Researcher: The target is the protein component of ribonuclease P from Planctomycetota: MPTFPQTHRMKAPAAFDRAYARRKSAADGVLVVYAVENGLPHPRLGCSVSRKAGGAVVRNRVKRLYREAFRLEQGQLPAGVDLVLIPRAGGPPTLAAVRASLVALARQAARKLGPPKGAV

The starting nanobody, numbered sequentially along its chain, is: QVQLVESGGGLVQAGGSLRLSCAASGSISSFYYIGWYRQAPGKERELVAAIIIRNGNTYYADSVKGRFTISRDNAKNTVYLQMNSLKPEDTAVYYCAAKYLYGVSKYWGQGTQVTVSS

Computed backbone of the complex, before any changes:
């Protein structure tokens, strides 16, 4: 079973700020995903779940859903990026929907970061 | 398709050293990273060390920092893992893996067994 180690979580507020400042994102009816380069061989997950999503219990439930989706799909996510997940309006999505959207949107957002500069 | 072939595994006493090699069948310059994973019996495969090809930056799991060193030889399309001060807990199958920046699939070698005895 895949694990979700602490090193795969975005913790510092500055890391979230970097993702937003980079402005590379993709969205569908389930999620918005921002991507920013992190210089690591693996992705990291950030959850940005505002009070618009509900009270504290609802927000924690959404974060757990996103963490589970990340845990299950991390082998299919682009290496070298931090990913910030933001919920869309509407009722809560299924785990299956979040998993599918996460994989698709992470790839789309990461591609917008462009090819490496100065590649040999 | 680029193929990865590991070598250098074996049986070694605790405190000893081994050097693993991962030879690629083609140029490694287009990969985002090449790294080493290990899988102990009953455990999940874990990333041990990686080198980011573009800039040479390295990554190490906390459990191996200070003991293992990853390096590369671009002319030979080979990545090495020098493993020093080996412990019984390092016993595992070690896999070389690589990934392109926009690719989702990892390219895996067949693995090489490392056994550290007391």
């Amino acid at each position: 079973m895949p694990t979700f180690p602490q090193t795969h979580r975005m913790k510092a507020p500055a890391a979230f700020d970097r993702a937003y400042a980079r402005r590379k994102s993709a969205a569908d009816g389930v999620l918005v995903v921002y991507a920013v380069e992190n210089g690591l061989p693996h992705p990291r997950l950030g959850c940005s779940v505002s009070r618009k999503a509900g009270g504290a219990v609802v927000r924690n439930r959404v974060k757990r859903l996103y963490r589970e989706a990340f845990r299950l799909e991390q082998g299919q996510l682009p290496a070298g990026v931090d990913l910030v997940l933001i919920p869309r309006a509407g009722g809560p999505p299924t785990l299956a929907a979040v998993r599918a959207s996460l994989v698709a949107l992470a790839r789309q957002a990461a591609r917008k970061l462009g090819p490496p500069k100065g590649a040999v | 398709q680029v193929q990865l072939v590991e070598s250098g595994g074996g049986l070694v006493q605790a405190g000893g050293s081994l050097r693993l090699s991962c030879a690629a069948s083609g140029s490694i310059s287009s990969f985002y990273y090449i790294g080493w994973y290990r899988q102990a019996p009953g455990k999940e495969r874990e990333l041990v060390a990686a080198i980011i090809i573009r800039n040479g930056n390295t990554y190490y799991a906390d459990s191996v920092k200070g003991r293992f060193t990853i390096s590369r030889d671009n002319a030979k399309n080979t990545v090495y893992l020098q493993m020093n001060s080996l412990k019984p807990e390092d016993t595992a199958v070690y896999y070389c893996a690589a990934k392109y920046l926009y690719g989702v699939s990892k390219y895996w070698g067949q693995g090489t067994q490392v056994t550290v005895s007391s």

Modeller: All structures and outcomes here are computed, and none has been confirmed by experiment.

Researcher: Should I prioritize swapping the binder's tyrosine 32 to leucine and valine 104 to aspartate? Tyr32, in CDR1, hydrogen-bonds to the target's Leu40 backbone and rests on Ala79 and Gly80. Val104, in CDR3, meets target Gln76 and Arg107.

Modeller: No, predicted binding falls, and the variant has no reliable placement. Leucine lacks the ring and hydroxyl, and aspartate is a poor nonpolar contact, so either could be responsible.

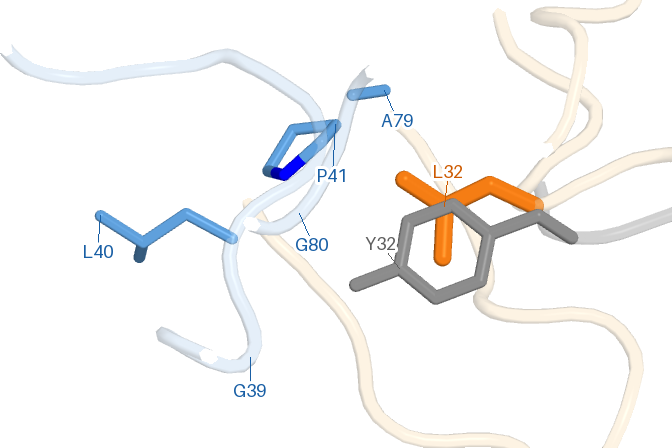
Tyrosine 32 to leucine, overlaid on the earlier pose near target Leu40, Ala79 and Gly80, with the old side chain gray, the new orange and the target blue. Here and below, any dashes link polar atoms that lie close in one sampled model; the text follows the consensus of the predictions, so the two can differ.

Researcher: With isoleucine 52 to arginine and arginine 54 to tyrosine in CDR2, is binding tightened or loosened? Ile52 grazes target Gly39, Leu40 and Pro41, while Arg54 lies against target Lys117 and hydrogen-bonds to its backbone.

Modeller: Loosened, by the look of the prediction, with no dependable pose. A long, charged side chain may not suit the nonpolar patch beside position 52.

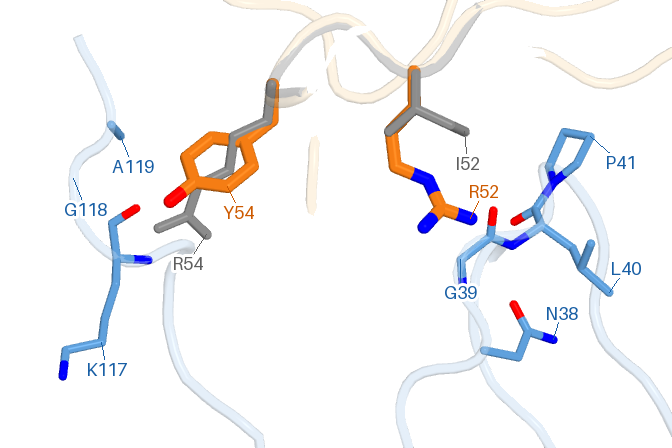
Isoleucine 52 to arginine and arginine 54 to tyrosine, overlaid on the earlier pose near target Leu40, Pro41 and Lys117.

Researcher: If tyrosine 32 to valine and tyrosine 102 to proline go in, is the complex more or less stable? Tyr32 has its bond to target Leu40. Tyr102, in CDR3, touches target Ala110 and Gly114, hydrogen-bonding to the latter's backbone.

Modeller: Less stable, as modelled, and the docking is uncertain. Both tyrosines lose their reach and hydroxyls, and proline may also distort the loop.

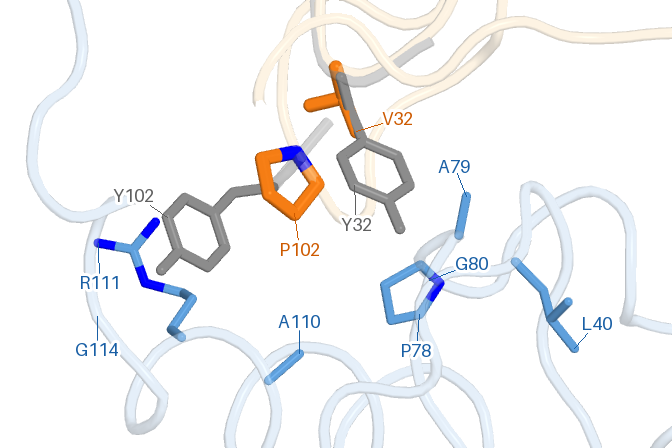
Tyrosine 32 to valine and tyrosine 102 to proline, overlaid on the earlier pose near target Leu40, Ala79, Ala110 and Gly114.

Researcher: Should I prioritize tyrosine 59 to glycine with tyrosine 102 to tryptophan? Tyr59, in CDR2, leans on target Pro41, and Tyr102 on target Ala110 and Gly114.

Modeller: No, binding is expected to fall, and no trustworthy pose emerges. Glycine leaves no side chain to cover the proline, and tryptophan may fit differently despite being aromatic.

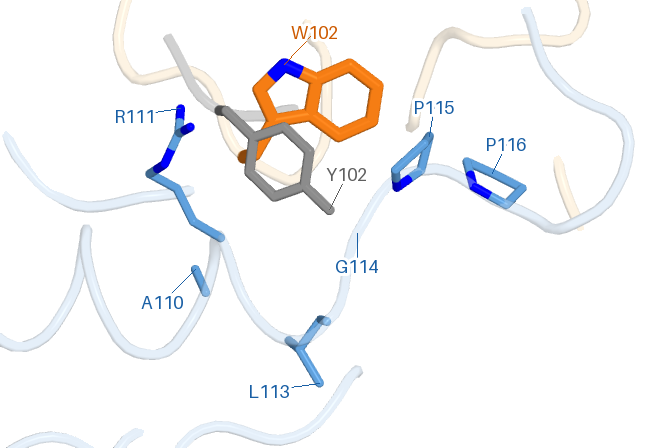
Tyrosine 102 to tryptophan, near target Ala110, Leu113 and Gly114.

Researcher: Do tyrosine 32 to phenylalanine and tyrosine 102 to arginine tighten or loosen binding? These tyrosines bond to the target backbone at Leu40 and Gly114, respectively.

Modeller: They appear to loosen it in the prediction, leaving the placement unresolved. Phenylalanine has no hydroxyl, and arginine brings positive charge toward an already basic stretch of the target.

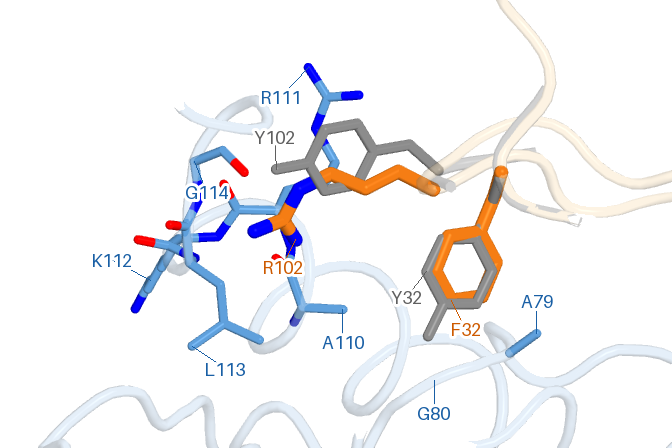
Tyrosine 32 to phenylalanine and tyrosine 102 to arginine, overlaid on the earlier pose near target Ala79, Gly80, Arg111 and Gly114.

Researcher: How stable is the complex with serine 29 to methionine and valine 104 to histidine? Ser29, in CDR1, has no consistent contact, while Val104 touches target Gln76 and Arg107.

Modeller: It is computed to be less stable, without a clear binding mode. I suspect the larger, more polar histidine, since it replaces a contacting residue, but the swaps aren't separated.

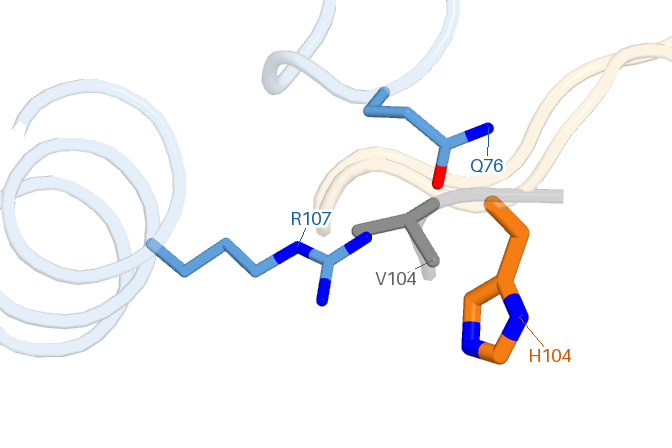
Valine 104 to histidine, near target Gln76 and Arg107.

Researcher: Is tyrosine 59 to methionine with tyrosine 102 to leucine worth prioritizing? The first ring covers target Pro41, and the second meets target Ala110 and Gly114.

Modeller: No, predicted binding drops and the pose is unreliable. Both replacements are hydrophobic, so that property alone seems insufficient at one or both sites.

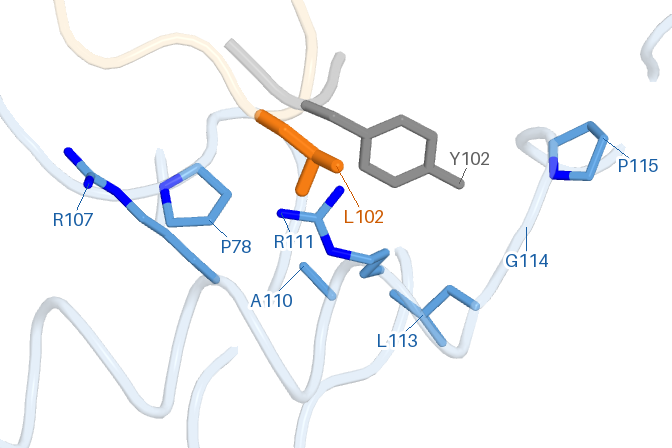
Tyrosine 102 to leucine, near target Ala110, Leu113 and Gly114.

Researcher: Is binding tighter or looser with lysine 99 to tryptophan and tyrosine 102 to serine? Lys99, in CDR3, hydrogen-bonds to the target's Leu77 backbone and touches Ala79. Tyr102 reaches target Gly114.

Modeller: Looser, the prediction suggests, with no settled placement. Tryptophan may crowd position 99, while serine holds its hydroxyl far short of where tyrosine does.

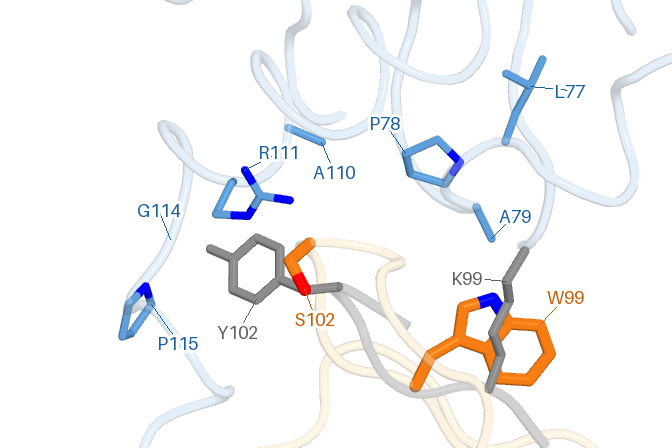
Lysine 99 to tryptophan and tyrosine 102 to serine, near target Leu77, Ala79, Ala110 and Gly114.

Researcher: Do alanine 50 to proline and tyrosine 102 to methionine make the complex more or less stable? Ala50, in CDR2, sits against target Pro41, and Tyr102 against target Ala110 and Gly114.

Modeller: Less stable, as computed, and the pose can't be trusted. Proline may disturb the binder's strand, and methionine can't reproduce tyrosine's ring or hydroxyl.

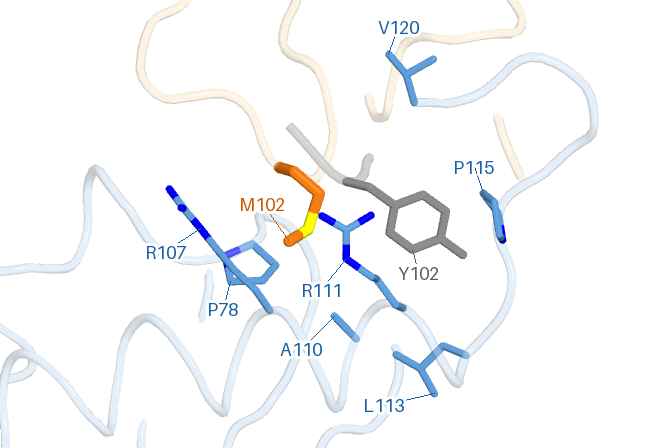
Tyrosine 102 to methionine, near target Ala110, Leu113 and Pro115.

Researcher: Should I prioritize tyrosine 59 to serine with lysine 99 to arginine? Tyr59 contacts target Pro41, and Lys99 contacts target Leu77 and Ala79.

Modeller: No, modelled binding falls, with the docking in doubt. Arginine keeps the charge but adds bulk, and serine gives up the ring against the proline. The starting design is still the running best.

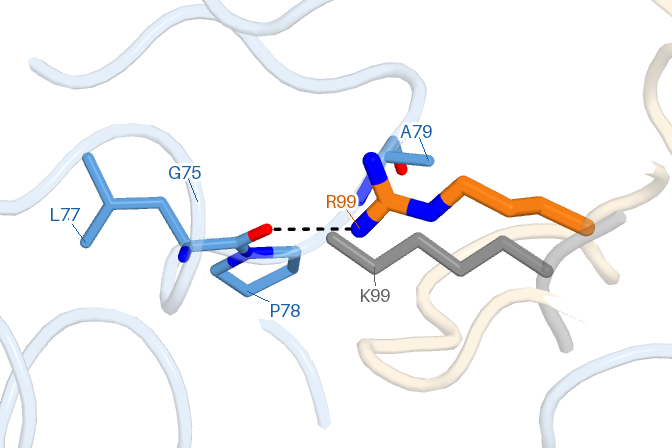
Lysine 99 to arginine, near target Leu77, Pro78 and Ala79.

Researcher: With serine 29 to lysine and tyrosine 33 to glycine, is binding tightened or loosened? Ser29 has no regular partner, and Tyr33, in CDR1, rests on target Pro41.

Modeller: Greatly tightened, by the look of the prediction, so both swaps enter the running best. Neither new residue makes a lasting contact. Binder Ile52 gains contact with target Leu40, while binder Tyr32 loses target Ala79 and framework Leu47 loses target Pro41. These contacts don't explain the gain, and neither swap can be credited alone.

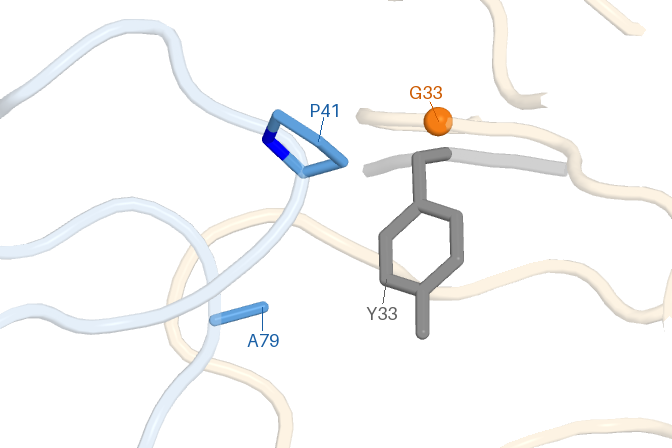
Tyrosine 33 to glycine, near target Pro41 and Ala79.

Researcher: If glycine 33 to tyrosine and lysine 99 to alanine go in, is the complex more or less stable? Gly33 touches nothing consistently, and Lys99 now just lies against target Ala79.

Modeller: Much more stable, as predicted, and this becomes the running best, keeping Lys29. Tyr33 covers target Pro41 again, and Ala99 only brushes target Ala79. Binder Tyr32 and Leu47 recover their lost contacts, and Tyr59 gains target His42. A small residue at 99 may let the surfaces settle together, though the restored ring could also contribute.

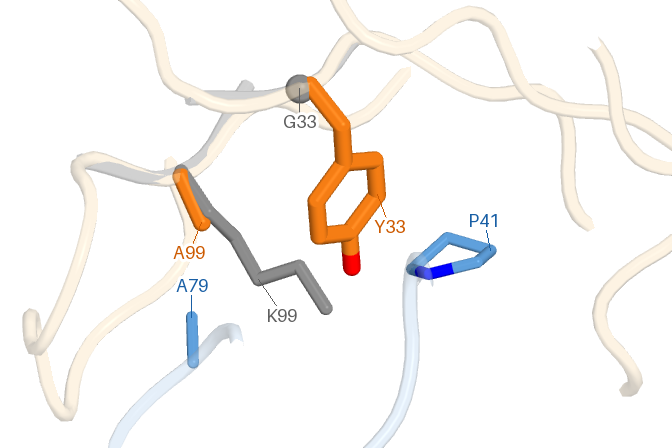
Glycine 33 to tyrosine and lysine 99 to alanine, near target Pro41 and Ala79.

Researcher: Should I prioritize lysine 29 to tyrosine with alanine 50 to phenylalanine? Lys29 skims target Ala119, and Ala50 meets target Pro41.

Modeller: No, predicted binding falls sharply, and no credible pose remains. Binder Tyr33, Leu47 and Tyr59 already surround that proline, so another ring may not fit. Losing Lys29 could matter too.

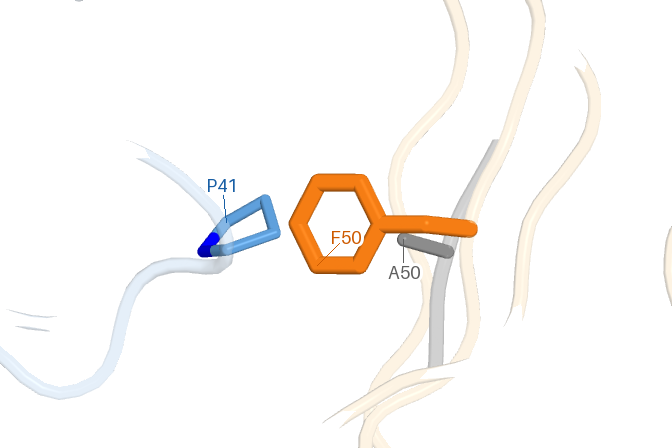
Alanine 50 to phenylalanine, near target Pro41.

Researcher: Do tyrosine 32 to phenylalanine and tyrosine 33 to methionine tighten or loosen binding? Tyr32 now hydrogen-bonds to the target backbone at Gly39 and Leu40, touching both as well as Ala79 and Gly80. Tyr33 covers target Pro41.

Modeller: They loosen it, going by the prediction. Phe32 keeps target Gly39, Leu40 and Gly80 but loses Ala79 and both hydrogen bonds. Met33 still reaches target Pro41, so the missing hydroxyl at 32 is the likelier cause.

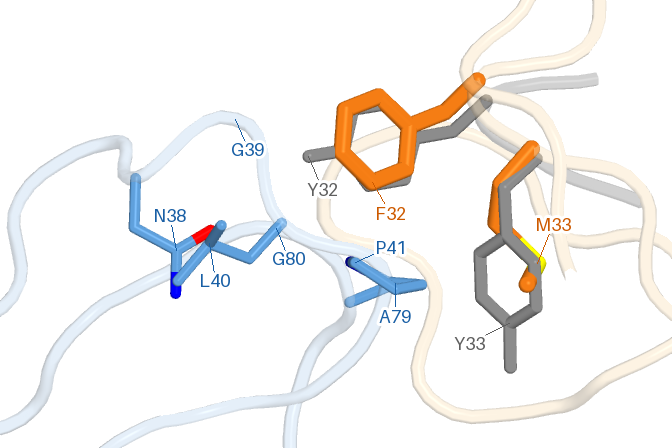
Tyrosine 32 to phenylalanine and tyrosine 33 to methionine, near target Gly39, Leu40, Pro41 and Gly80.

Researcher: How stable is the complex with tyrosine 32 to arginine and leucine 101 to isoleucine? Tyr32 bonds to target Gly39 and Leu40. Leu101, in CDR3, lightly touches target Ala79, Gly80 and Pro115 through Lys117.

Modeller: Far less stable, as modelled, with no convincing placement. Arginine is the more drastic swap, putting a flexible, charged chain where a flat ring lies between two target loops.

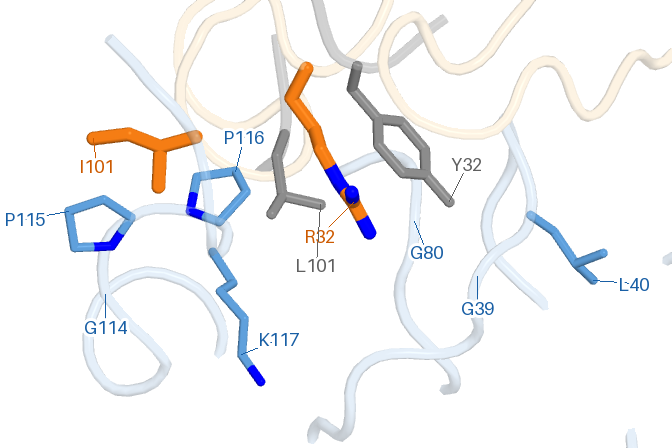
Tyrosine 32 to arginine and leucine 101 to isoleucine, near target Gly39, Leu40, Gly80 and Pro116.

Researcher: Should I prioritize arginine 54 to lysine with tyrosine 102 to leucine? Arg54 now only grazes target Val120. Tyr102 hydrogen-bonds to target Glu37, lies against it and Val81, Leu113 and Gly114, and shares a backbone hydrogen bond with target Ala79.

Modeller: No, binding is expected to fall. Lys54 finds no stable partner, and binder Tyr59 loses target His42. Leu102 keeps the backbone bond and touches target Ala110 and Leu113, but loses Glu37, Val81 and Gly114. It probably lacks the length and polar tip this site favors.

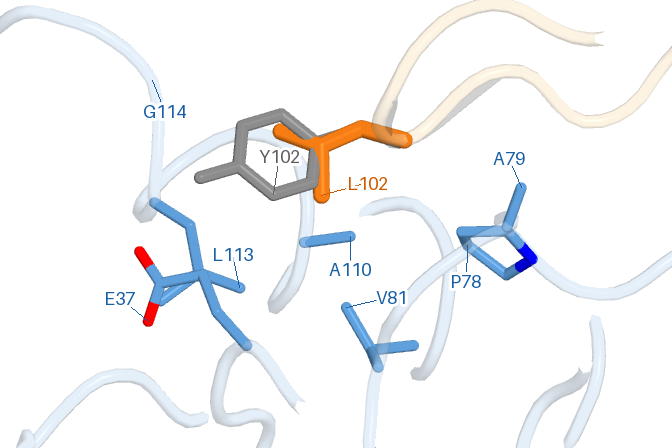
Tyrosine 102 to leucine, near target Glu37, Ala79, Val81 and Leu113.

Researcher: With leucine 101 to aspartate and glycine 103 to proline, is binding tightened or loosened? Leu101 brushes the target around Ala79 and Pro116. Gly103, also in CDR3, hydrogen-bonds backbone to backbone with target Ala79.

Modeller: Greatly loosened, by the look of the prediction, and the pose becomes unreliable. Proline has no backbone hydrogen to donate and restricts the loop, while aspartate puts charge beside mostly nonpolar residues. Either could disrupt the fit.

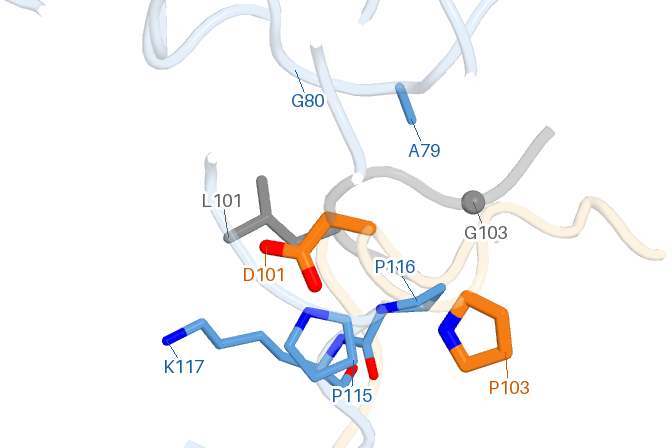
Leucine 101 to aspartate and glycine 103 to proline, overlaid on the earlier pose near target Ala79, Gly80 and Pro116.

Researcher: If arginine 54 to leucine and leucine 101 to isoleucine go in, is the complex more or less stable? Arg54 skims target Val120, and Leu101 has its light contacts around target Ala79 and Pro116.

Modeller: Less stable, as computed. Leu54 grazes target Lys117, and Ile101 rests on target Pro116. Binder Tyr102 gains target Ala110 and trades its packing against Gly114 for a hydrogen bond to that backbone. The contacts don't clearly explain the decline. Since a pose survives with Ile101, Arg32 is the likelier reason it disappears in the earlier pairing.

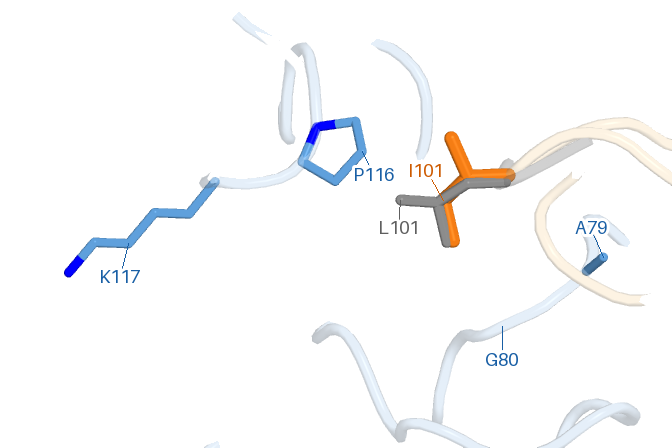
Leucine 101 to isoleucine, near target Ala79, Gly80, Pro116 and Lys117.

Researcher: Which design is best overall?

Modeller: The one differing from the start by serine 29 to lysine and lysine 99 to alanine. It is predicted to bind far better, with moderate confidence in the interface: QVQLVESGGGLVQAGGSLRLSCAASGSIKSFYYIGWYRQAPGKERELVAAIIIRNGNTYYADSVKGRFTISRDNAKNTVYLQMNSLKPEDTAVYYCAAAYLYGVSKYWGQGTQVTVSS

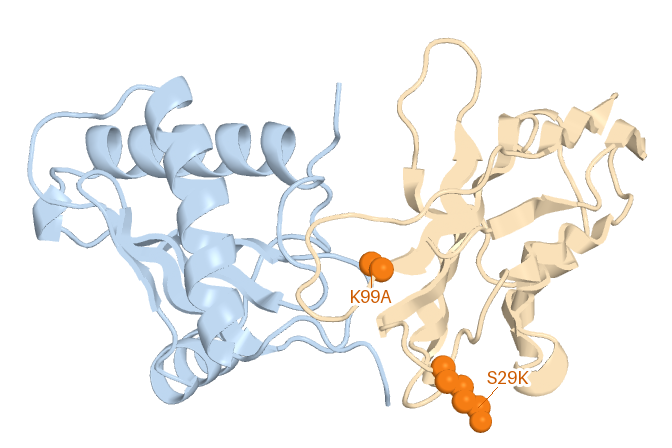
The final complex, with the target pale blue, the binder pale orange and the changed side chains as orange spheres.

Researcher: What does this target want from a binder?

Modeller: The predictions favor two tyrosines that combine ring packing with hydrogen bonding: Tyr32 at the target's Gly39 and Leu40 backbone, and Tyr102 at target Glu37, Val81 and Leu113. They favor nonpolar and aromatic cover for target Leu40 and Pro41, supplied by binder Tyr33, Leu47, a small Ala50, Ile52 and Tyr59.

In CDR3, they favor backbone bonds from Tyr102 and Gly103 to target Ala79, with a compact Val104 against target Pro78 and Arg107. Framework Glu44 adds a bond to the target's Met1 backbone. Lys29 and Ala99 are favored together, though neither makes a firm contact.

The predictions argue against replacing either key tyrosine, adding bulk at 50 or 99, putting charge at 52, 101 or 104, and introducing proline at 50, 102 or 103. Every variant pairs two swaps, so each single-position preference remains an inference.